This site asks a binder to cover exposed hydrophobic side chains while accommodating the positive and negative charges around them. The target is a putative LuxR-family transcriptional regulator from Actinomycetes, possibly just one domain of it.

Target sequence: MTRRLIHTFAQGAPHVPSATGALGQLTPREREVLLKISSGLTNAEIGAELGVTTGTVKTHVNDLLSKLGLRDRVQATILAYESGLVRPRPSRQT

Starting binder, an 81-residue minibinder: SEAERLRYLRRFSREADRFFREAARLDDAEALERLADRVVRSRRRQVERVRREIGAEIIVRNAEILFGDLAEEIRARAAAQ

Co-folded model of the target and the binder:
Amino acid sequence: MTRRLIHTFAQGAPHVPSATGALGQLTPREREVLLKISSGLTNAEIGAELGVTTGTVKTHVNDLLSKLGLRDRVQATILAYESGLVRPRPSRQT
Amino acid sequence: SEAERLRYLRRFSREADRFFREAARLDDAEALERLADRVVRSRRRQVERVRREIGAEIIVRNAEILFGDLAEEIRARAAAQ
């Protein structure tokens, strides 16, 4: 019944490195590719939007995965959601 | 919702990891081709489930791309055997 607020005041600075810090190491192009991956675009569709080849997009994807320590695009999408880089649509019902 | 989307994405990641681990234990081209066929079948089932249960097309596309890429990688390894 009583819903006590989980304390939100500062508990101290985090000491553990996070994948969020690795997101800061992405180039602007890599960040752009990550956002498009998170939106469900194929490499070919990303290439069409960016004016580059699918092969170039694959290179960008491999580079960003390596920097983030991730295996595949779905892991990258999960990270983007968990880190707040991708905002869900708040106006949808539910 | 975001929580539902993450739940399905995490399920896809676990399923892909299982297939990847199975592929790593195989060095026979025919066995790898059969595994790739199973990955393609899993892709179809995962897509149908997501469409039926939450209808989130972005999640559907992520499953299609992930498992399609995985099957392609497994088949490439089979060809290299």
């Amino acid at each position: 019944m009583t819903r006590r607020l989980i304390h939100t005041f500062a508990q101290g600075a985090p000491h553990v490195p996070s994948a969020t810090g690795a997101l800061g190491q992405l180039t602007p192009r890599e960040r752009e590719v990550l956002l498009k991956i998170s939106s469900g675009l194929t490499n070919a569709e990303i290439g069409a939007e960016l004016g580059v080849t699918t092969g170039t997009v694959k290179t960008h994807v491999n580079d960003l995965l390596s920097k983030l320590g991730l295996r595949d695009r779905v892991q990258a999408t999960i990270l983007a959601y968990e880190s707040g880089l991708v905002r869900p649509r708040p106006s949808r019902q539910t | 919702s975001e929580a539902e989307r993450l739940r399905y994405l995490r399920r896809f990641s676990r399923e892909a990891d299982r297939f990847f681990r199975e592929a790593a234990r195989l060095d026979d081209a025919e066995a790898l081709e059969r595994l790739a066929d199973r990955v393609v079948r899993s892709r179809r089932r995962q897509v149908e489930r997501v469409r039926r249960e939450i209808g989130a097309e972005i999640i559907v596309r992520n499953a299609e791309i992930l498992f399609g890429d995985l099957a392609e990688e497994i088949r490439a390894r089979a060809a290299a055997q």

The structures and outcomes here all come from computation, with no assay behind them. Initially, Leu6 and Leu9 in the binder's first helix cover target Ile78 and Tyr81, while its third helix reaches target residues from Ser39 to Glu45 and Asp72 to Val74. Every change is to the binder, and each mutant is compared with the parent sequence, meaning the best design so far.

Against the parent sequence, p.Arg61Glu likely loses on binding. The arginine, in the third helix, hydrogen-bonds to the backbone of target Gly40 and forms a salt bridge with Glu45. Glutamate only grazes Gly40, plausibly because it can neither donate that bond nor pair with another acid.

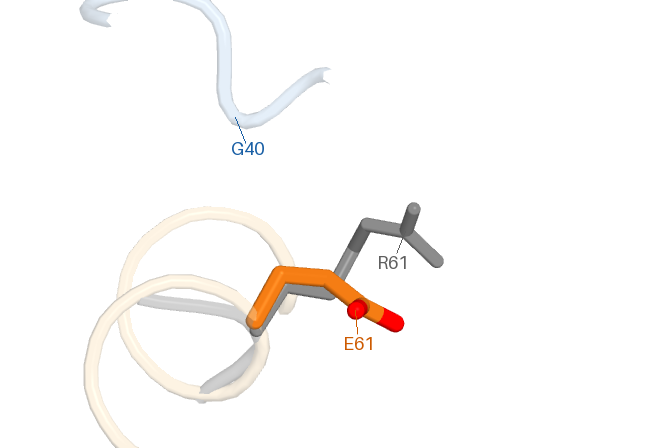
The p.Arg61Glu change near target Gly40, with the old side chain gray, the new one orange and target residues blue. The close-ups each come from a single predicted structure, whose polar contacts are dashed; a bond that most other predictions lack is treated as absent in the text.

The p.Ile65Asp mutant's predicted affinity is maintained. Isoleucine rests against target Thr42 and Arg73, which aspartate hardly reaches, and binder Arg61 loses its backbone hydrogen bond. The contacts don't explain the tie, and the parent sequence stays.

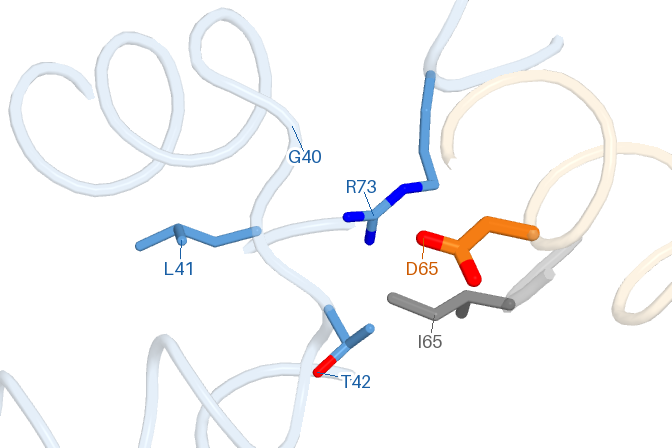
The p.Ile65Asp change with target Gly40, Leu41, Thr42 and Arg73.

The binder with p.Arg10Glu is a weaker predicted hit than the parent sequence. A first-helix salt bridge to target Glu82 gives way to two negative charges close together. Repulsion may outweigh the hydrogen bond gained between binder Ser13 and target Asp72.

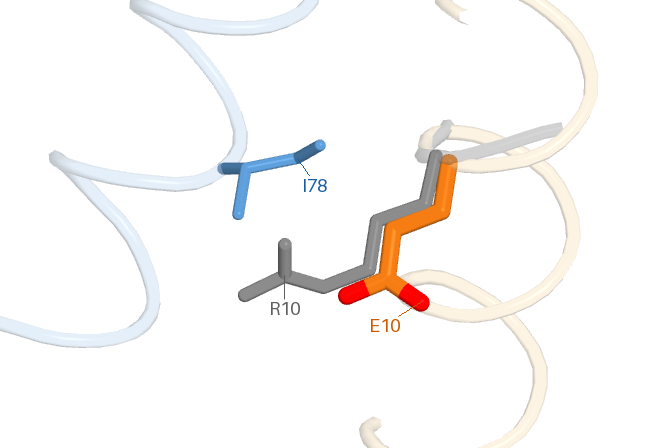
The p.Arg10Glu change near target Ile78.

With p.Ser13Val, the result is a looser binder in the model. This first-helix serine skims target Arg71, Val74, Gln75 and Ile78. Valine sits more firmly against Val74 and Gln75, but offers the glutamine's amide no hydrogen-bonding partner, which may be the trouble.

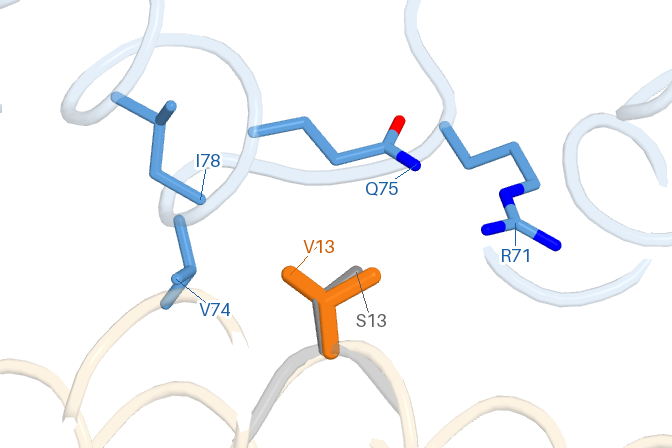
The p.Ser13Val change among target Arg71, Val74, Gln75 and Ile78.

The p.Ser13Asn change is worth a look because it improves predicted binding. Where serine makes only glancing contact, asparagine hydrogen-bonds to target Gln75 and lies against Ile78. Its extra reach and polar tip seem to suit this mixed surface, and it enters the parent sequence.

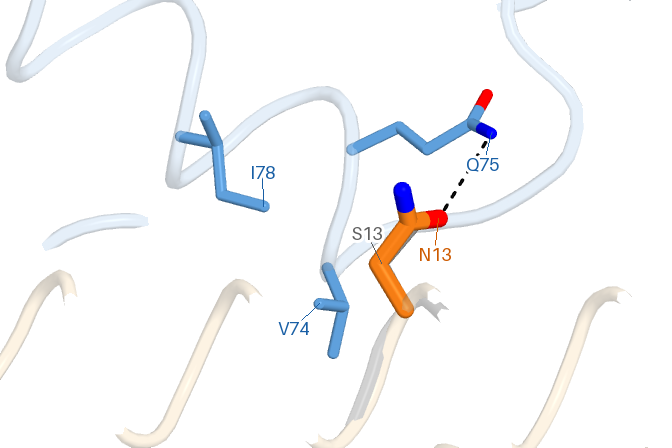
The p.Ser13Asn change with target Val74, Gln75 and Ile78.

Against the parent sequence, p.Arg10Phe/p.Phe20Val likely loses on binding by a wide margin. Phe10 trades the salt bridge to target Glu82 for contact with target Phe9, while the smaller Val20, further along the first helix, lets go of target Leu5. The binder shifts, pulling its Leu6 off target Ile78 and Tyr81. Neither change can be blamed alone.

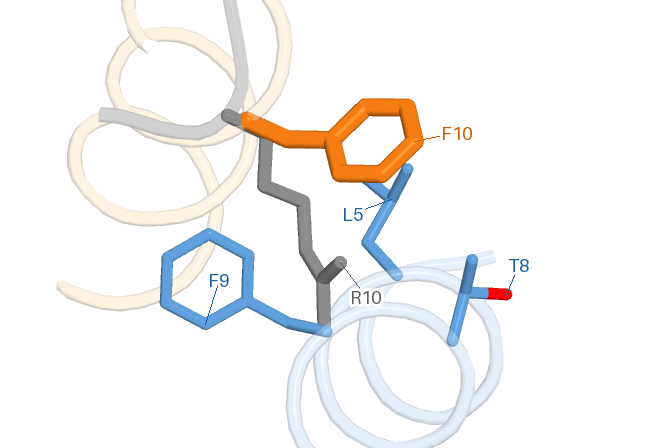
The p.Arg10Phe change with target Leu5, Thr8 and Phe9.

The p.Asp17Thr/p.Phe20Ile mutant's computed affinity increases, making it the parent sequence. First-helix position 17 swaps a salt bridge to target Arg71 for a hydrogen bond. Ile20 keeps phenylalanine's contact with target Leu5 and adds Phe9 and Arg71, suggesting a better hydrophobic fit, though the two changes cannot be separated. Binder Arg5 also picks up Thr94 at the target's tail.

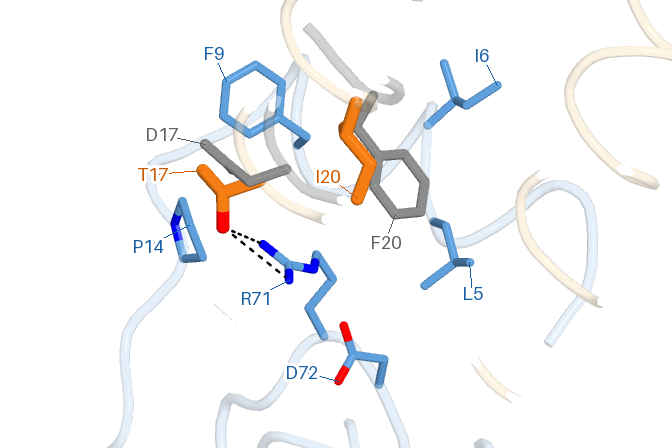
The p.Asp17Thr/p.Phe20Ile changes with target Leu5, Ile6, Phe9, Pro14, Arg71 and Asp72.

The binder with p.Asn62Ser is a weaker predicted hit. Asparagine in the third helix hydrogen-bonds to target Arg73, whereas serine merely brushes Val74. It is probably too short to engage this part of the surface.

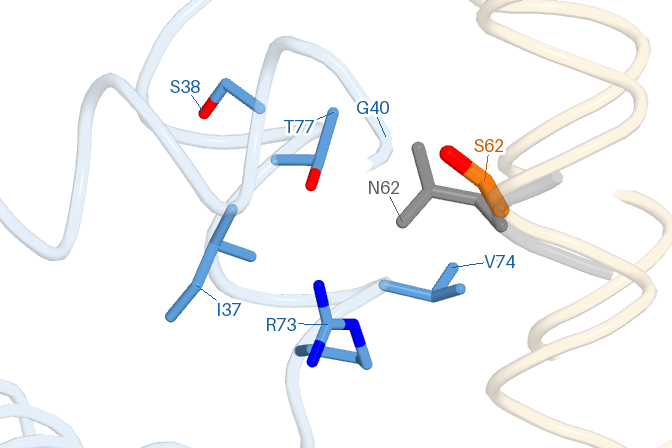
The p.Asn62Ser change with target Ile37, Ser38, Gly40, Arg73, Val74 and Thr77.

With p.Glu4Gln, the modelled binder is about as tight as the parent sequence, which stays. Neither side chain at this first-helix position holds onto the target. Binder Arg5 loses target Thr94 here as well, so that tail contact looks dispensable.

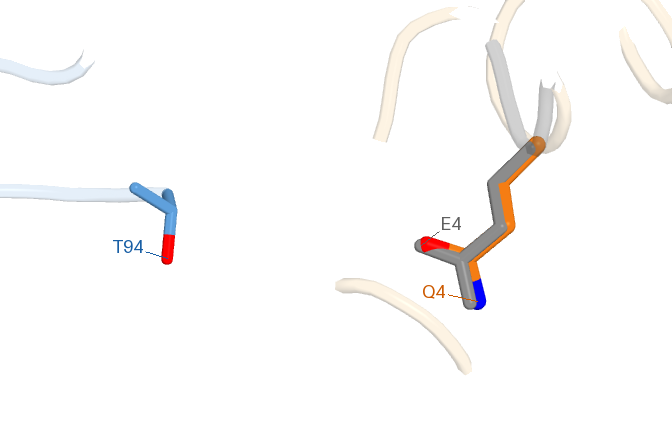
The p.Glu4Gln change, shown with target Thr94.

The p.Leu6Arg change merits a look because it impairs predicted binding. Leucine nestles against target Ile78, Tyr81 and Glu82. Arginine keeps only Tyr81, and binder Arg5 loses its hydrogen bond to that tyrosine. Even with an acid nearby, this spot seems to prefer a compact hydrophobic group.

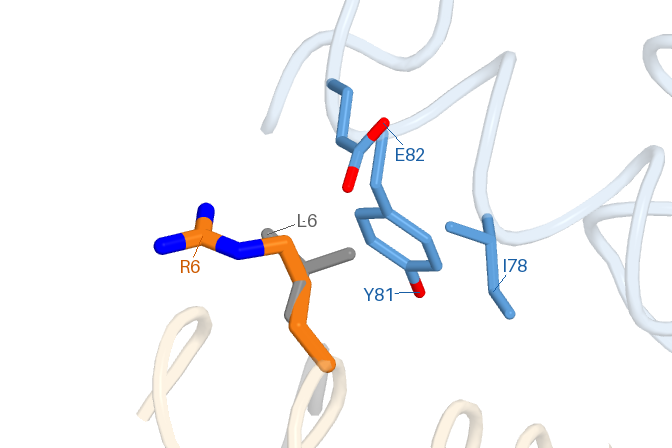
The p.Leu6Arg change with target Ile78, Tyr81 and Glu82.

Against the parent sequence, p.Ser1Thr likely loses on binding. The binder's terminal serine just reaches target Gln93 and Thr94, and threonine makes no lasting contact. So small a difference doesn't readily explain the loss.

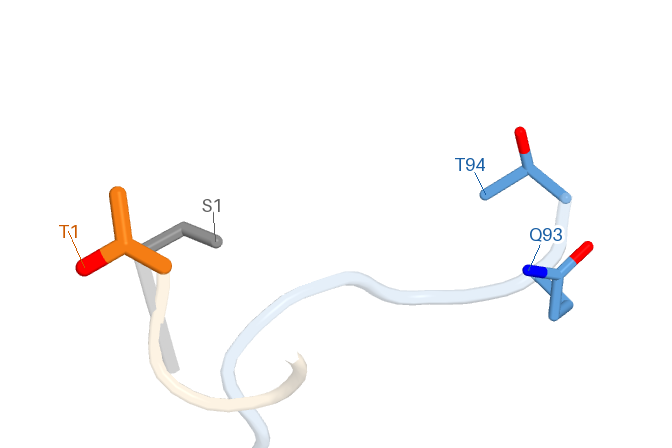
The p.Ser1Thr change near target Gln93 and Thr94.

The p.Ile58Tyr mutant's predicted affinity decreases. Both side chains lie against target Ser39 from the third helix. Binder Asn62 gains a hydrogen bond to the backbone of target Ile37, but binder Arg5 loses target Tyr81. Perhaps the larger ring disturbs how the two helices sit.

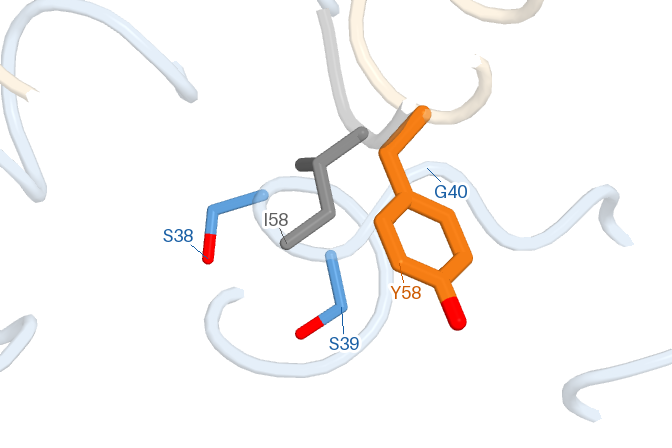
The p.Ile58Tyr change with target Ser38, Ser39 and Gly40.

The binder with p.Arg10Asp is a comparable predicted hit, and is not carried forward. The salt bridge to target Glu82 goes, leaving only a faint contact with Ile78, so that bridge appears optional. Aspartate may be short enough to avoid the repulsion suspected for glutamate, although the parent sequence differs between the two comparisons.

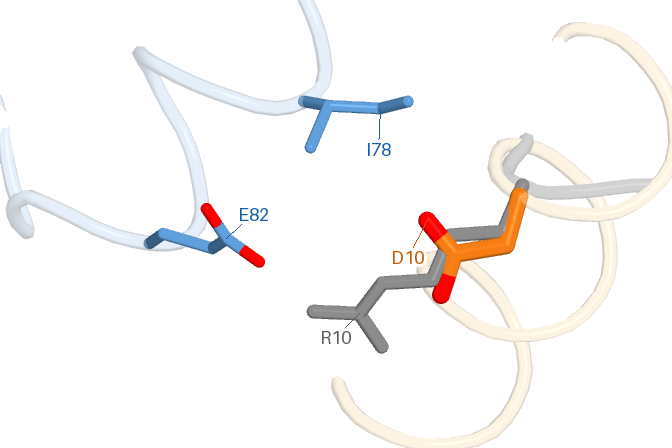
The p.Arg10Asp change with target Ile78 and Glu82.

With p.Glu2Asp, the binder is predicted to be as tight as the parent sequence, which again stays. At the start of the first helix, aspartate retains glutamate's contact with target Tyr81 and adds a salt bridge to Arg87. Peripheral ion pairs often gain little because water competes for both partners.

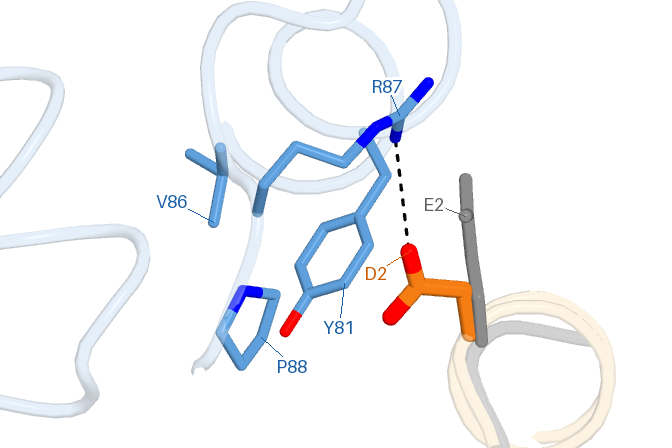
The p.Glu2Asp change with target Tyr81, Val86, Arg87 and Pro88.

The p.Arg21Glu/p.Glu73Gly pair is worth a look because it doesn't move predicted binding. First-helix position 21 loses target Phe9, as does binder Ile20. Third-helix position 73 gives up its contacts and backbone hydrogen bonds with target Leu5 and Ile6. The tie hints that these contacts with the target's N-terminal segment contribute little. Neither change is kept.

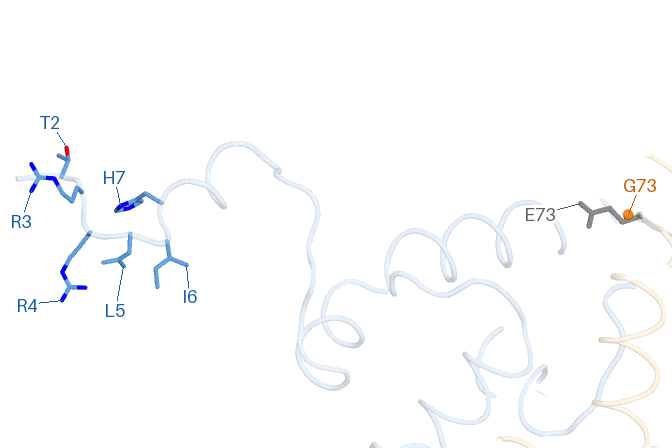
The p.Glu73Gly change with the target stretch from Thr2 to His7.

Against the parent sequence, p.Asn13Ser/p.Ala56Asp likely ties on binding, and is set aside. Asparagine's hydrogen bonds to target Arg71 and Gln75 give way to one from the serine's backbone to Arg71. Loop position 56 loses a marginal contact with target Thr94. Asparagine's earlier advantage may depend on its surroundings, or the second change may mask its loss.

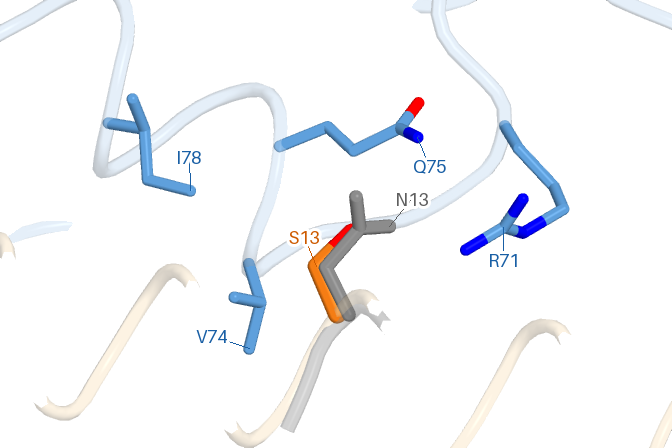
The p.Asn13Ser change with target Arg71, Val74, Gln75 and Ile78.

The p.Ile65Trp mutant's computed affinity decreases. Tryptophan meets the same target residues as isoleucine, Thr42 and Arg73, while binder Arg5 loses its hydrogen bond to target Tyr81. Since aspartate is tolerated here, excess bulk is a plausible cause.

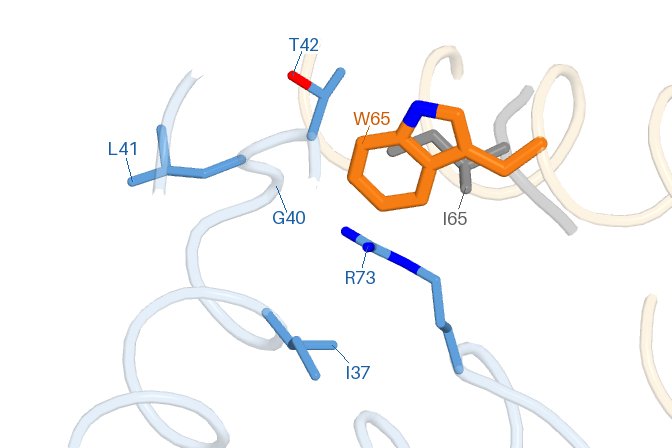
The p.Ile65Trp change with target Ile37, Gly40, Leu41, Thr42 and Arg73.

The binder with p.Asn62His is a stronger predicted hit and becomes the parent sequence. Histidine exchanges the hydrogen bond to target Arg73 for one to the backbone of Ser38, and its ring rests against Ser38 and Thr77. Taken with the serine result, this suggests the position rewards a polar side chain large enough to fill the space.

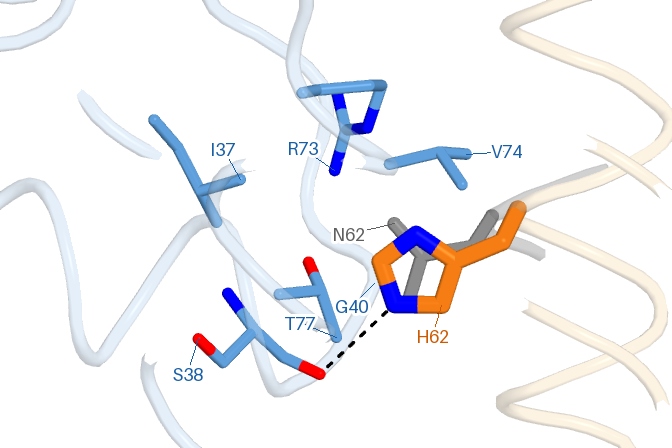
The p.Asn62His change with target Ile37, Ser38, Gly40, Arg73, Val74 and Thr77.

The best design overall carries p.Ser13Asn/p.Asp17Thr/p.Phe20Ile/p.Asn62His. It is predicted to bind far better than the starting binder, with a confidently modelled interface.

Final sequence: SEAERLRYLRRFNREATRFIREAARLDDAEALERLADRVVRSRRRQVERVRREIGAEIIVRHAEILFGDLAEEIRARAAAQ

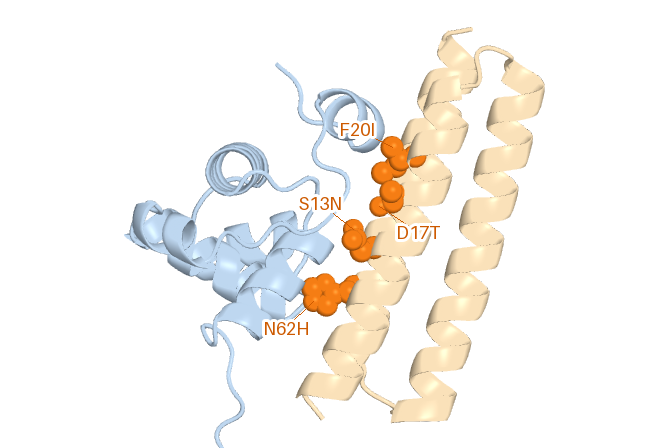
The final complex, with the target pale blue, the binder pale orange and side chains that differ from the start as orange spheres.

For this target, the predictions favor a first helix that covers target Val74, Ile78 and Tyr81 with leucines at binder positions 6 and 9, although position 9 is never varied. Further along, they favor a polar side chain such as Asn13 facing target Gln75, and the combination of Thr17 beside target Arg71 with Ile20 against target Leu5 and Phe9.

On the third helix, they favor Arg61 to serve both the target's Gly40 backbone and Glu45, and His62 to hydrogen-bond and fill the space by target Ser38 and Thr77. Isoleucine is enough at binder positions 58 and 65.

They disfavor glutamate at binder positions 10 and 61, arginine at 6, valine at 13, serine at 62, and the large aromatics tried at 58 and 65. Phe10 with Val20 is also best avoided, as is Thr1, for less clear reasons. An added peripheral salt bridge, or a hold on the target's tail, appears to offer little.